Redesigning a nanobody against a polyketide cyclase

The target, a polyketide cyclase from an Acidobacteriota bacterium (possibly one domain of it): MATVAWAITHSVETNASPAFAWHYLTNIANWDDPPAEFAFRRTVRHRVAWGHAVAGQEPLHWFIREVTPPNAATIEMSLDGAALSFEWRFVGLADGRTRLTQQIVLKGEKADMYLSPVKAAFTANLPNGMNRLATAMANADPSRKSPSSD

The starting nanobody: QVQLQESGGGLVQPGGSLRLSCAASGLTLALYINGWFRQAPGKEREFVAMIRAFSTKTDYADSVKGRFTISRDNGKNTVYLQMDSLKPEDTAVYYCAAAEPDTKNYRDPSVYKSWGQGTQVTVSS

Backbone model:
């Protein structure tokens, strides 16, 4: 089992529906800062397997794994001897909104090499980044926008 | 041991181009903010360009926008500064630097913890 060097979890709520939020997150065109190139593989039906992402980031590769739409997705960045996993869950609320939960996990035999910059990147910024994403999803979801007075 | 090493500086005519490289060892540049700064004789070190950690987002000093492009090759652990349409006022020692990924004041050289030794760029007719 890969050694977990560090993990953090945060939750936010979005007005977007669970299905819309899941599809929004897993569509890299909606990412604030997608890598320039991807290697992409798609598996059949309700799974999206993202191949190695090669976007001027070598040896860094990004890929998307999907467990069960619309409930979960994992985005992973490969490092030398380690991995940084962004594990997402989407839970529908009674009012049709969605609770987004992200767990970020740094793991692997060489994970300690990356601990300092990974903690610095995500510890303070995760809540704000997730709030910004939650707002973007809500603004983009046509089923959840405020009705026009026209 | 962290080392940043610039290369690619030299003498060029106005309107010419140069590409600076900054190769890193001892850290993975993609996990840090990478910045280029420059310092002309008698002046303070000034911000030129940055590229964010974990991303391709960039920012530039107004004096170089449209002329300079920062990029990063993660496979070579190297950050570049492509300098086009060079002017005599671009003459300086150029430094690459790395800062923690959550750094907010990335235009301020004091927030960068790792620096290269610099490479001279001279633009003259």
């Amino acid at each position: 089992m890969a050694t977990v060097a560090w993990a953090i979890t945060h939750s936010v709520e979005t007005n977007a529906s669970p299905a819309f939020a899941w599809h929004y997150l897993t569509n890299i065109a909606n990412w604030d800062d997608p890598p320039a190139e991807f290697a992409f593989r798609r598996t059949v039906r309700h799974r999206v397997a993202w191949g190695h992402a090669v976007a001027g980031q070598e040896p860094l590769h990004w890929f998307i794994r999907e467990v069960t739409p619309p409930n979960a997705a994992t985005i992973e960045m490969s490092l030398d001897g380690a991995a940084l996993s962004f594990e997402w869950r989407f839970v529908g609320l009674a009012d049709g909104r969605t609770r987004l939960t992200q767990q970020i996990v740094l793991k692997g035999e060489k994970a300690d090499m990356y601990l300092s910059p990974v903690k610095a990147a995500f510890t303070a910024n995760l809540p704000n980044g997730m709030n910004r994403l939650a707002t973007a999803m809500a603004n983009a979801d046509p089923s959840r926008k405020s009705p026009s007075s026209d | 041991q962290v080392q940043l090493q610039e290369s690619g500086g030299g003498l060029v005519q106005p309107g010419g181009s140069l590409r600076l490289s900054c190769a890193a060892s001892g850290l993975t540049l993609a996990l840090y903010i990478n910045g280029w700064f420059r310092q002309a004789p008698g002046k303070e070190r000034e911000f030129v360009a940055m590229i964010r950690a974990f991303s391709t987002k960039t920012d530039y000093a107004d004096s170089v926008k449209g002329r300079f492009t920062i990029s990063r090759d993660n496979g070579k652990n190297t950050v570049y500064l492509q300098m086009d349409s060079l002017k005599p006022e671009d003459t300086a020692v150029y430094y690459c630097a790395a800062a923690e990924p959550d750094t907010k004041n990335y235009r301020d050289p004091s927030v960068y913890k790792s620096w290269g030794q610099g490479t001279q760029v001279t633009v003259s007719s």

The site combines a helical stretch of the target (Tyr114, Pro117, Ala120, Ala121, Phe122), nonpolar strand residues (Met77, Leu84), and loops bearing Asp33 and Leu60. The nanobody meets it mainly through its three binding loops, CDR1, CDR2 and CDR3. Both chains are numbered sequentially, without an antibody numbering scheme. All structures and outcomes here are computed, and none has been tested in the laboratory. Each step makes replacements in the incumbent, the best nanobody so far, and is compared with it.

Step 1 makes L31R and F54S, and the variant comes out far behind in the prediction. In the incumbent, CDR1's Leu31 rests against target Tyr114 and Pro117, while CDR2's Phe54 nestles among target Met77, Leu84, Val118, Ala121 and Phe122. The variant has no reliable placement. A charge and a small hydroxyl are probably poor substitutes on these nonpolar surfaces.

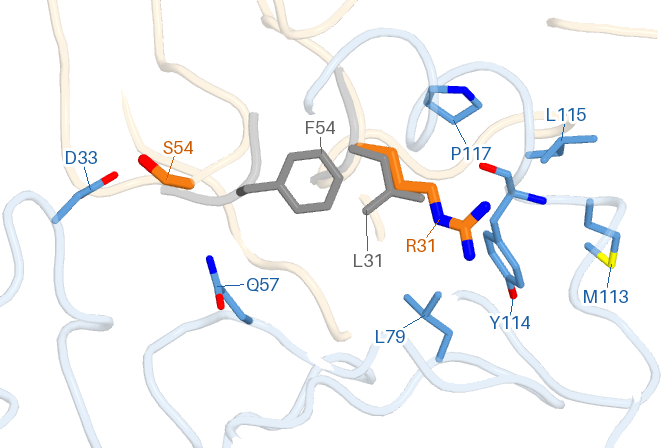
L31R and F54S laid onto the incumbent's pose near target Leu79, Tyr114 and Pro117, with old side chains gray, new ones orange and target residues blue. The close-ups each come from a single predicted structure, whose polar contacts are dashed; the description keeps to bonds found in a majority of the models.

Step 2 pairs K57M with D102S. By the model, binding becomes far less likely. Lys57 in CDR2 lies against target Asp33 and hydrogen-bonds to it through its own backbone, and Asp102 in CDR3 touches target Ala120. The variant's position is uncertain. Methionine keeps the backbone but removes a positive charge near an acidic loop, which may contribute.

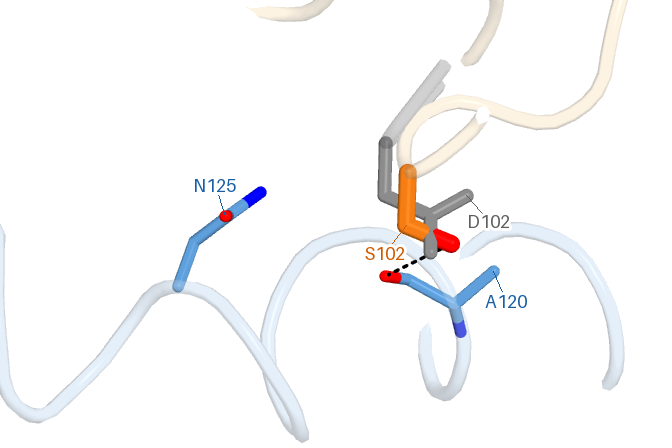
D102S with target Ala120 and Asn125.

Step 3 combines L31I and K57Y, which leave the design far behind in the prediction, without a dependable pose. Isoleucine is as nonpolar as leucine but branches closer to the backbone, so it may fit differently against target Tyr114 and Pro117. The loss of lysine beside target Asp33 could equally be responsible.

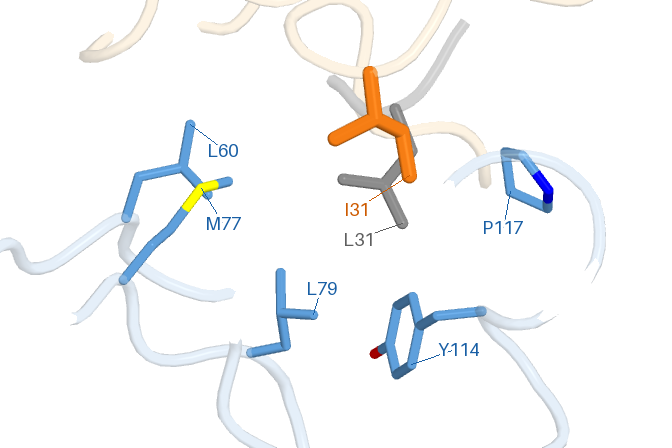
L31I among target Met77, Leu79, Tyr114 and Pro117.

Step 4 introduces F54G and T56H, and the model finds this variant far less likely to bind. No convincing complex emerges. CDR2's Thr56 only grazes target Asp33 and Pro34, whereas glycine at 54 leaves nothing to occupy the target's nonpolar pocket. The missing ring is the more obvious suspect.

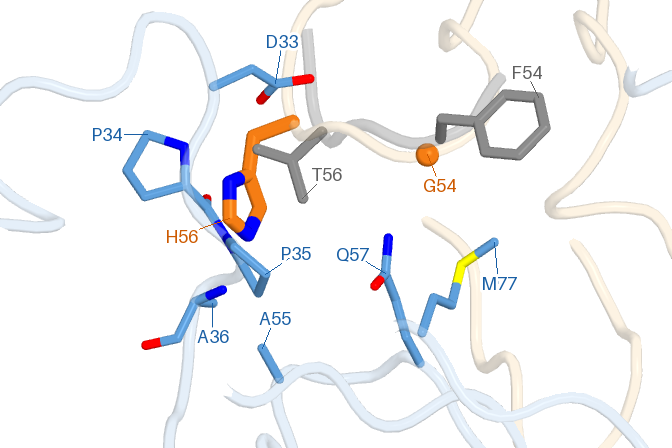
F54G and T56H laid onto the incumbent's pose near target Asp33, Pro34 and Met77.

Step 5 changes CDR3 with E100V and D102N. The variant comes out behind in the prediction. Val100 sits against target Ala120, which Glu100 hardly reaches, and Asn102 trades the aspartate's contact with Ala120 for a hydrogen bond to target Asn125. These reasonable-looking contacts do not explain the decline.

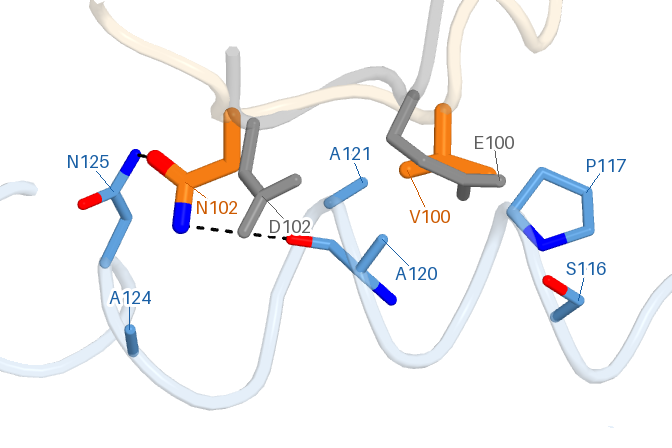
E100V and D102N beside target Ala120, Ala121 and Asn125.

With Y32L and E100G in step 6, the design is far less likely to bind, by the model, and cannot be placed with confidence. Leucine removes the CDR1 aromatic ring that lies against target Pro117, a pairing that generally suits proline. Glycine gives up little contact at 100 but may loosen CDR3.

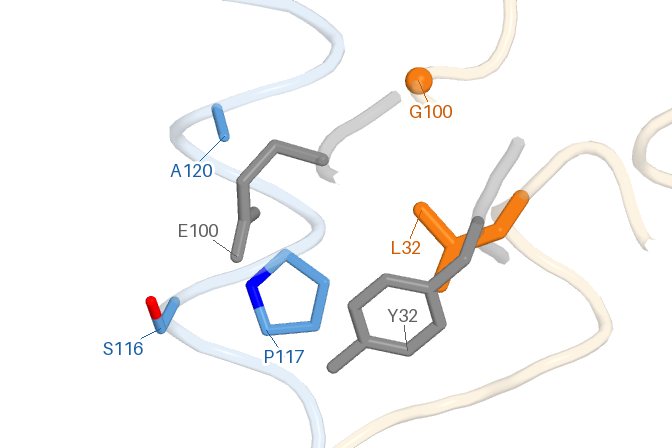
Y32L and E100G near target Ser116, Pro117 and Ala120.

Step 7 joins E100G to D102N and falls far behind in the prediction. It differs from step 5 only at position 100, yet that variant holds a pose and this one does not. Alongside Asn102, then, valine serves better than glycine, perhaps because it touches target Ala120 or restrains the loop.

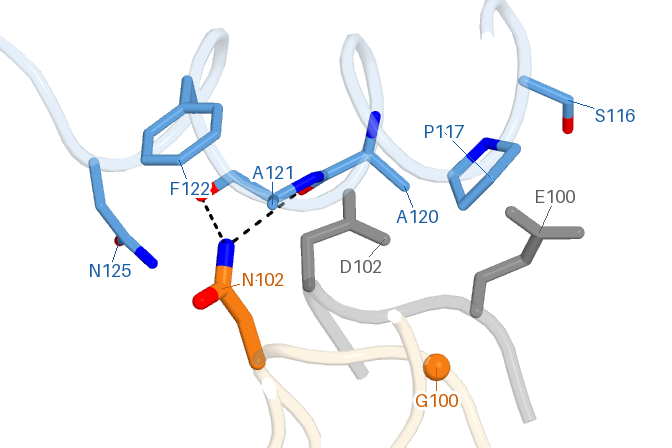
E100G and D102N near target Pro117, Ala120 and Asn125.

Step 8 makes Y32M and K57N, and the result is less likely to bind, by the model. Met32 only brushes target Pro117, Asn57 keeps no steady contact, and the nanobody shifts. Its Ser55 loses both packing and a hydrogen bond with target Asp33, while its Phe54 leaves target Ala121 and meets Trp62. The replacements thus appear to disturb contacts beyond their own positions.

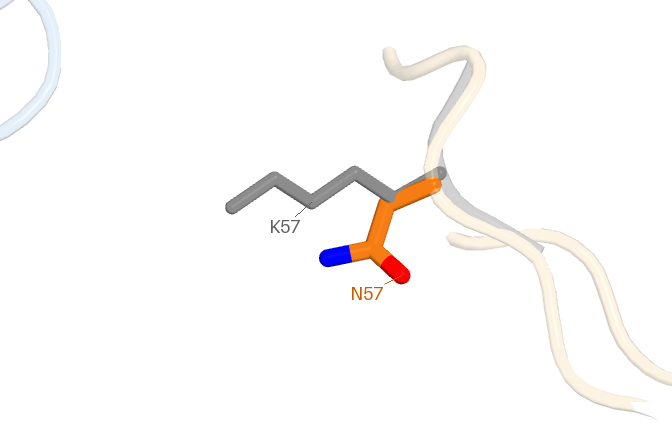
K57N, with the old binder laid onto the new pose and no target residue close enough to draw.

In step 9, F54Y and P101L put the design far behind in the prediction, with no trustworthy pose. Tyrosine would bring a hydroxyl into the nonpolar pocket around target Met77 and Phe122. Leucine replaces the rigid CDR3 proline that fits against target Pro117, Ala120 and Ala121. Either change could be costly.

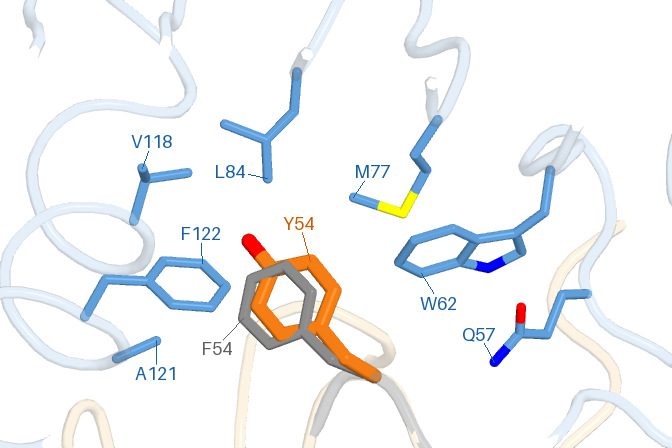
F54Y laid onto the incumbent's pose among target Trp62, Met77, Leu84 and Phe122.

Step 10 tests F54D with S55F. The model rates binding as far less likely and settles on no clear arrangement. Aspartate would bury a charge in the target's pocket, and phenylalanine cannot make Ser55's hydrogen bond to target Asp33. Having a ring one position along does not rescue the design.

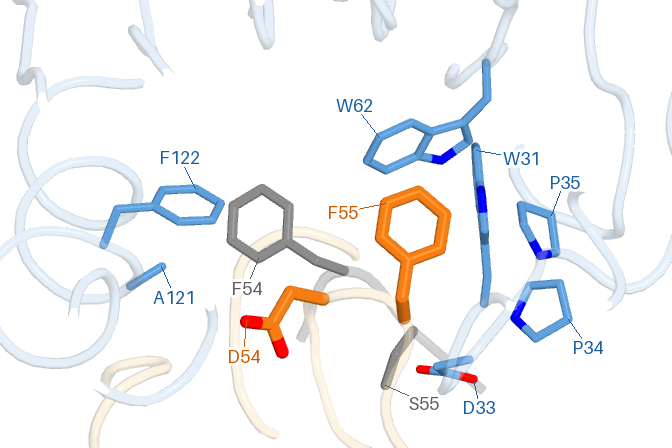
F54D and S55F laid onto the incumbent's pose near target Asp33, Trp62 and Phe122.

Step 11 brings L31Y and F54L, and the prediction places the pair far behind. The docking is unresolved even though both side chains remain largely hydrophobic. Shape may matter: tyrosine is bulkier than the leucine beside target Tyr114, and leucine lacks the broad face that phenylalanine offers the pocket.

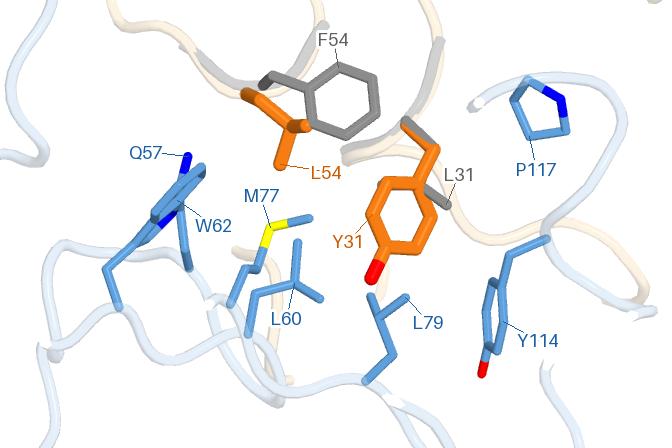
L31Y and F54L laid onto the incumbent's pose near target Met77, Tyr114 and Pro117.

Step 12 uses Y32I and F54W, giving a nanobody far less likely to bind, by the model. Its placement is unreliable. Isoleucine takes the ring away from target Pro117, and tryptophan, though aromatic, may be too large for the space between target Met77 and Phe122.

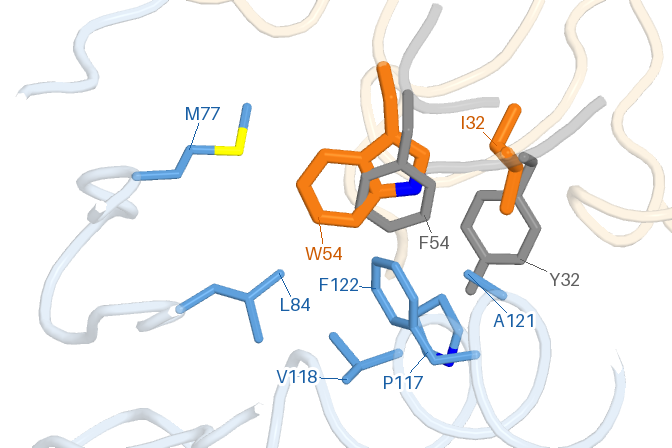
Y32I and F54W with target Met77, Leu84, Pro117 and Phe122.

Step 13 makes A30R and S55G, and the variant comes out ahead in the prediction. In CDR1, Ala30 touches target Leu60, whereas the longer Arg30 lies along target Met77 and hydrogen-bonds to the backbone of Ser78. Arginine can do both because it has a nonpolar stem and a polar tip. Gly55 gives up serine's hydrogen bond and only skims target Asp33, but the nanobody's Arg52 gains a salt bridge to target Asp32. The credit cannot be divided, and both replacements enter the incumbent.

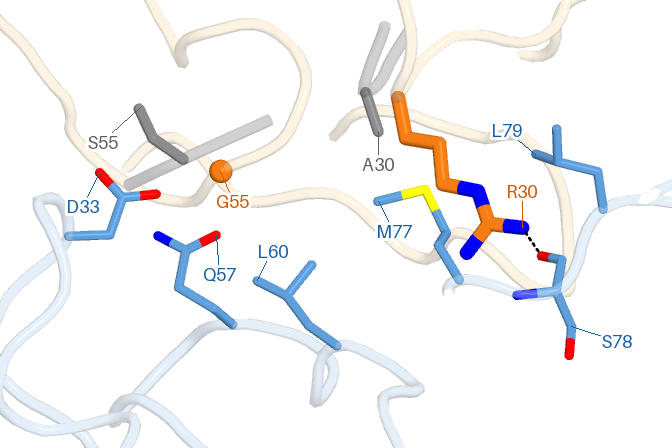
A30R and S55G with target Asp33, Leu60, Met77 and Ser78.

Step 14 adds T28I and F54L to this new incumbent. Binding is far less likely, by the model, and no credible pose is found. CDR1's Thr28 now makes only slight contact with target Tyr114, while Phe54 still occupies the pocket. Leucine at 54 has fared badly with two different partners, which points to it without isolating it.

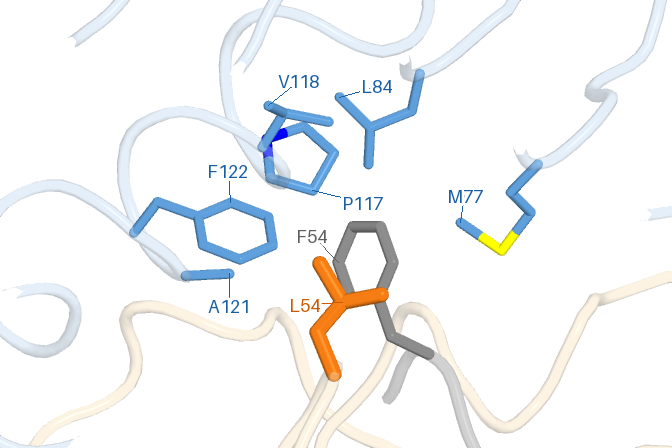
F54L among target Met77, Leu84, Ala121 and Phe122.

Step 15 combines R52S and E100L, and the design moves ahead in the prediction. CDR2's Ser52 exchanges the arginine's salt bridges with target Asp32 and Asp33 for a hydrogen bond to Asp33. Leu100 settles against target Ala120, a nonpolar partner that glutamate scarcely touches. Elsewhere, the nanobody's Leu31 gains contact with target Met77 and Leu79, and its Thr56 hydrogen-bonds to the backbone of target Pro34. A closer overall fit may outweigh the lost salt bridges. Both replacements are carried forward.

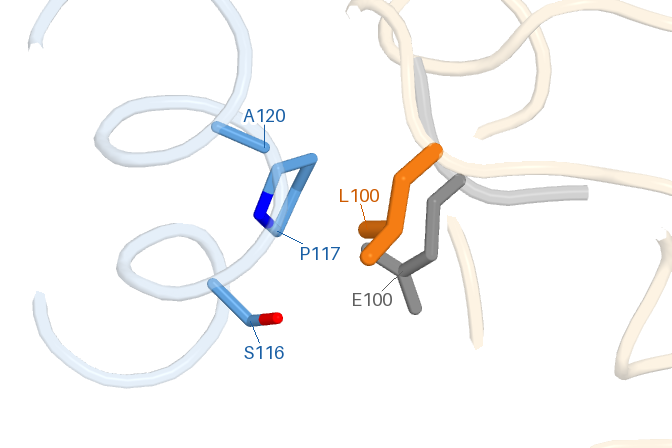
E100L beside target Ser116, Pro117 and Ala120.

Step 16 tries L100V and D102T, which come out far behind in the prediction. Both original residues contact target Ala120, and the variant has no secure pose. Valine does reach that alanine in step 5, so its shortness alone is a weak explanation. Losing Asp102 may matter, although the contacts do not show why.

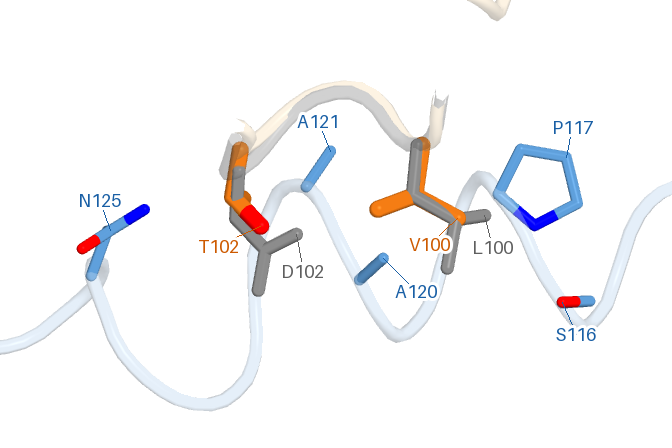
L100V and D102T laid onto the incumbent's pose near target Ala120, Ala121 and Asn125.

Step 17 makes R30M and A53N, and by the model the variant is far less likely to bind. Its position is again uncertain. Methionine could mimic arginine's stem against target Leu60 and Met77, but not its hydrogen bond to target Ser78. Asparagine may crowd CDR2 where Ala53 just grazes target Asp33.

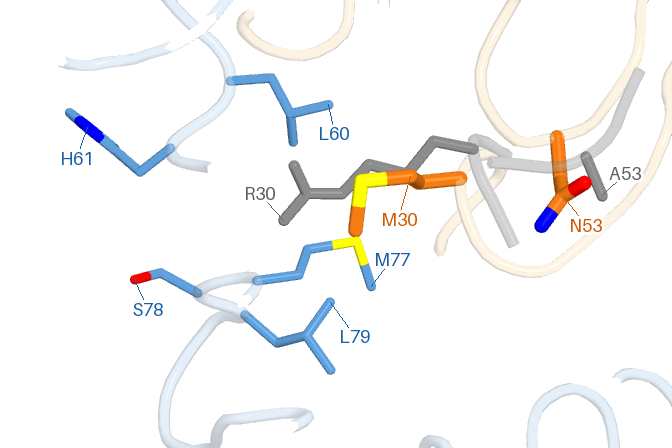
R30M and A53N laid onto the incumbent's pose near target Leu60, Met77 and Ser78.

The best design is that of step 15, carrying A30R, R52S, S55G and E100L. It comes out far ahead of the start in the prediction, although confidence in its modelled interface is only moderate.

Its sequence: QVQLQESGGGLVQPGGSLRLSCAASGLTLRLYINGWFRQAPGKEREFVAMISAFGTKTDYADSVKGRFTISRDNGKNTVYLQMDSLKPEDTAVYYCAAALPDTKNYRDPSVYKSWGQGTQVTVSS

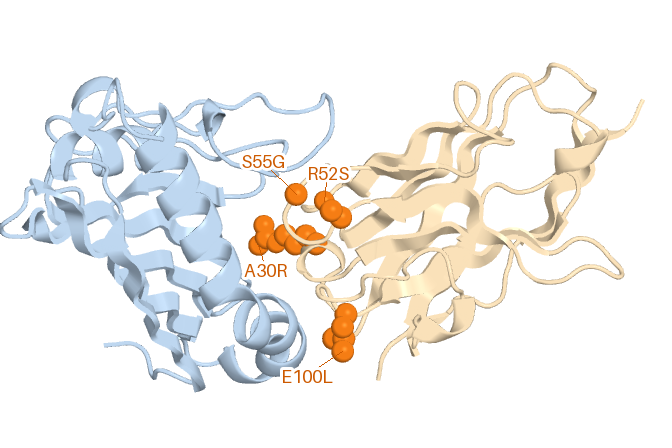
The whole final complex, with the target pale blue, the binder pale orange and side chains that differ from the start as orange spheres.

Because every replacement came with a partner, the lessons for single positions are inferences. The predictions favor a nonpolar core in which the nanobody's Phe54 sits among target Trp62, Met77, Leu84, Ala121 and Phe122. Its Leu31, Tyr32 and Pro101 surround target Pro117, and Leu100 and Asp102 meet target Ala120.

At the edges they favor a long hydrogen-bond donor at nanobody position 30, reaching the backbone of target Ser78. Facing the target's acidic loop, they favor small residues at 52 and 55, with Ser52 and Thr56 supplying hydrogen bonds and Lys57 forming a salt bridge to target Asp32.

They disfavor smaller, larger or more polar substitutes for the nanobody's Phe54, and glycine at 100. Every variant that alters its Leu31, Tyr32, Lys57, Pro101 or Asp102 also falls behind, so these are best kept. Overall, the predictions favor well-fitted nonpolar side chains bordered by polar contacts, and a new hydrogen bond or salt bridge is no guarantee of a better design.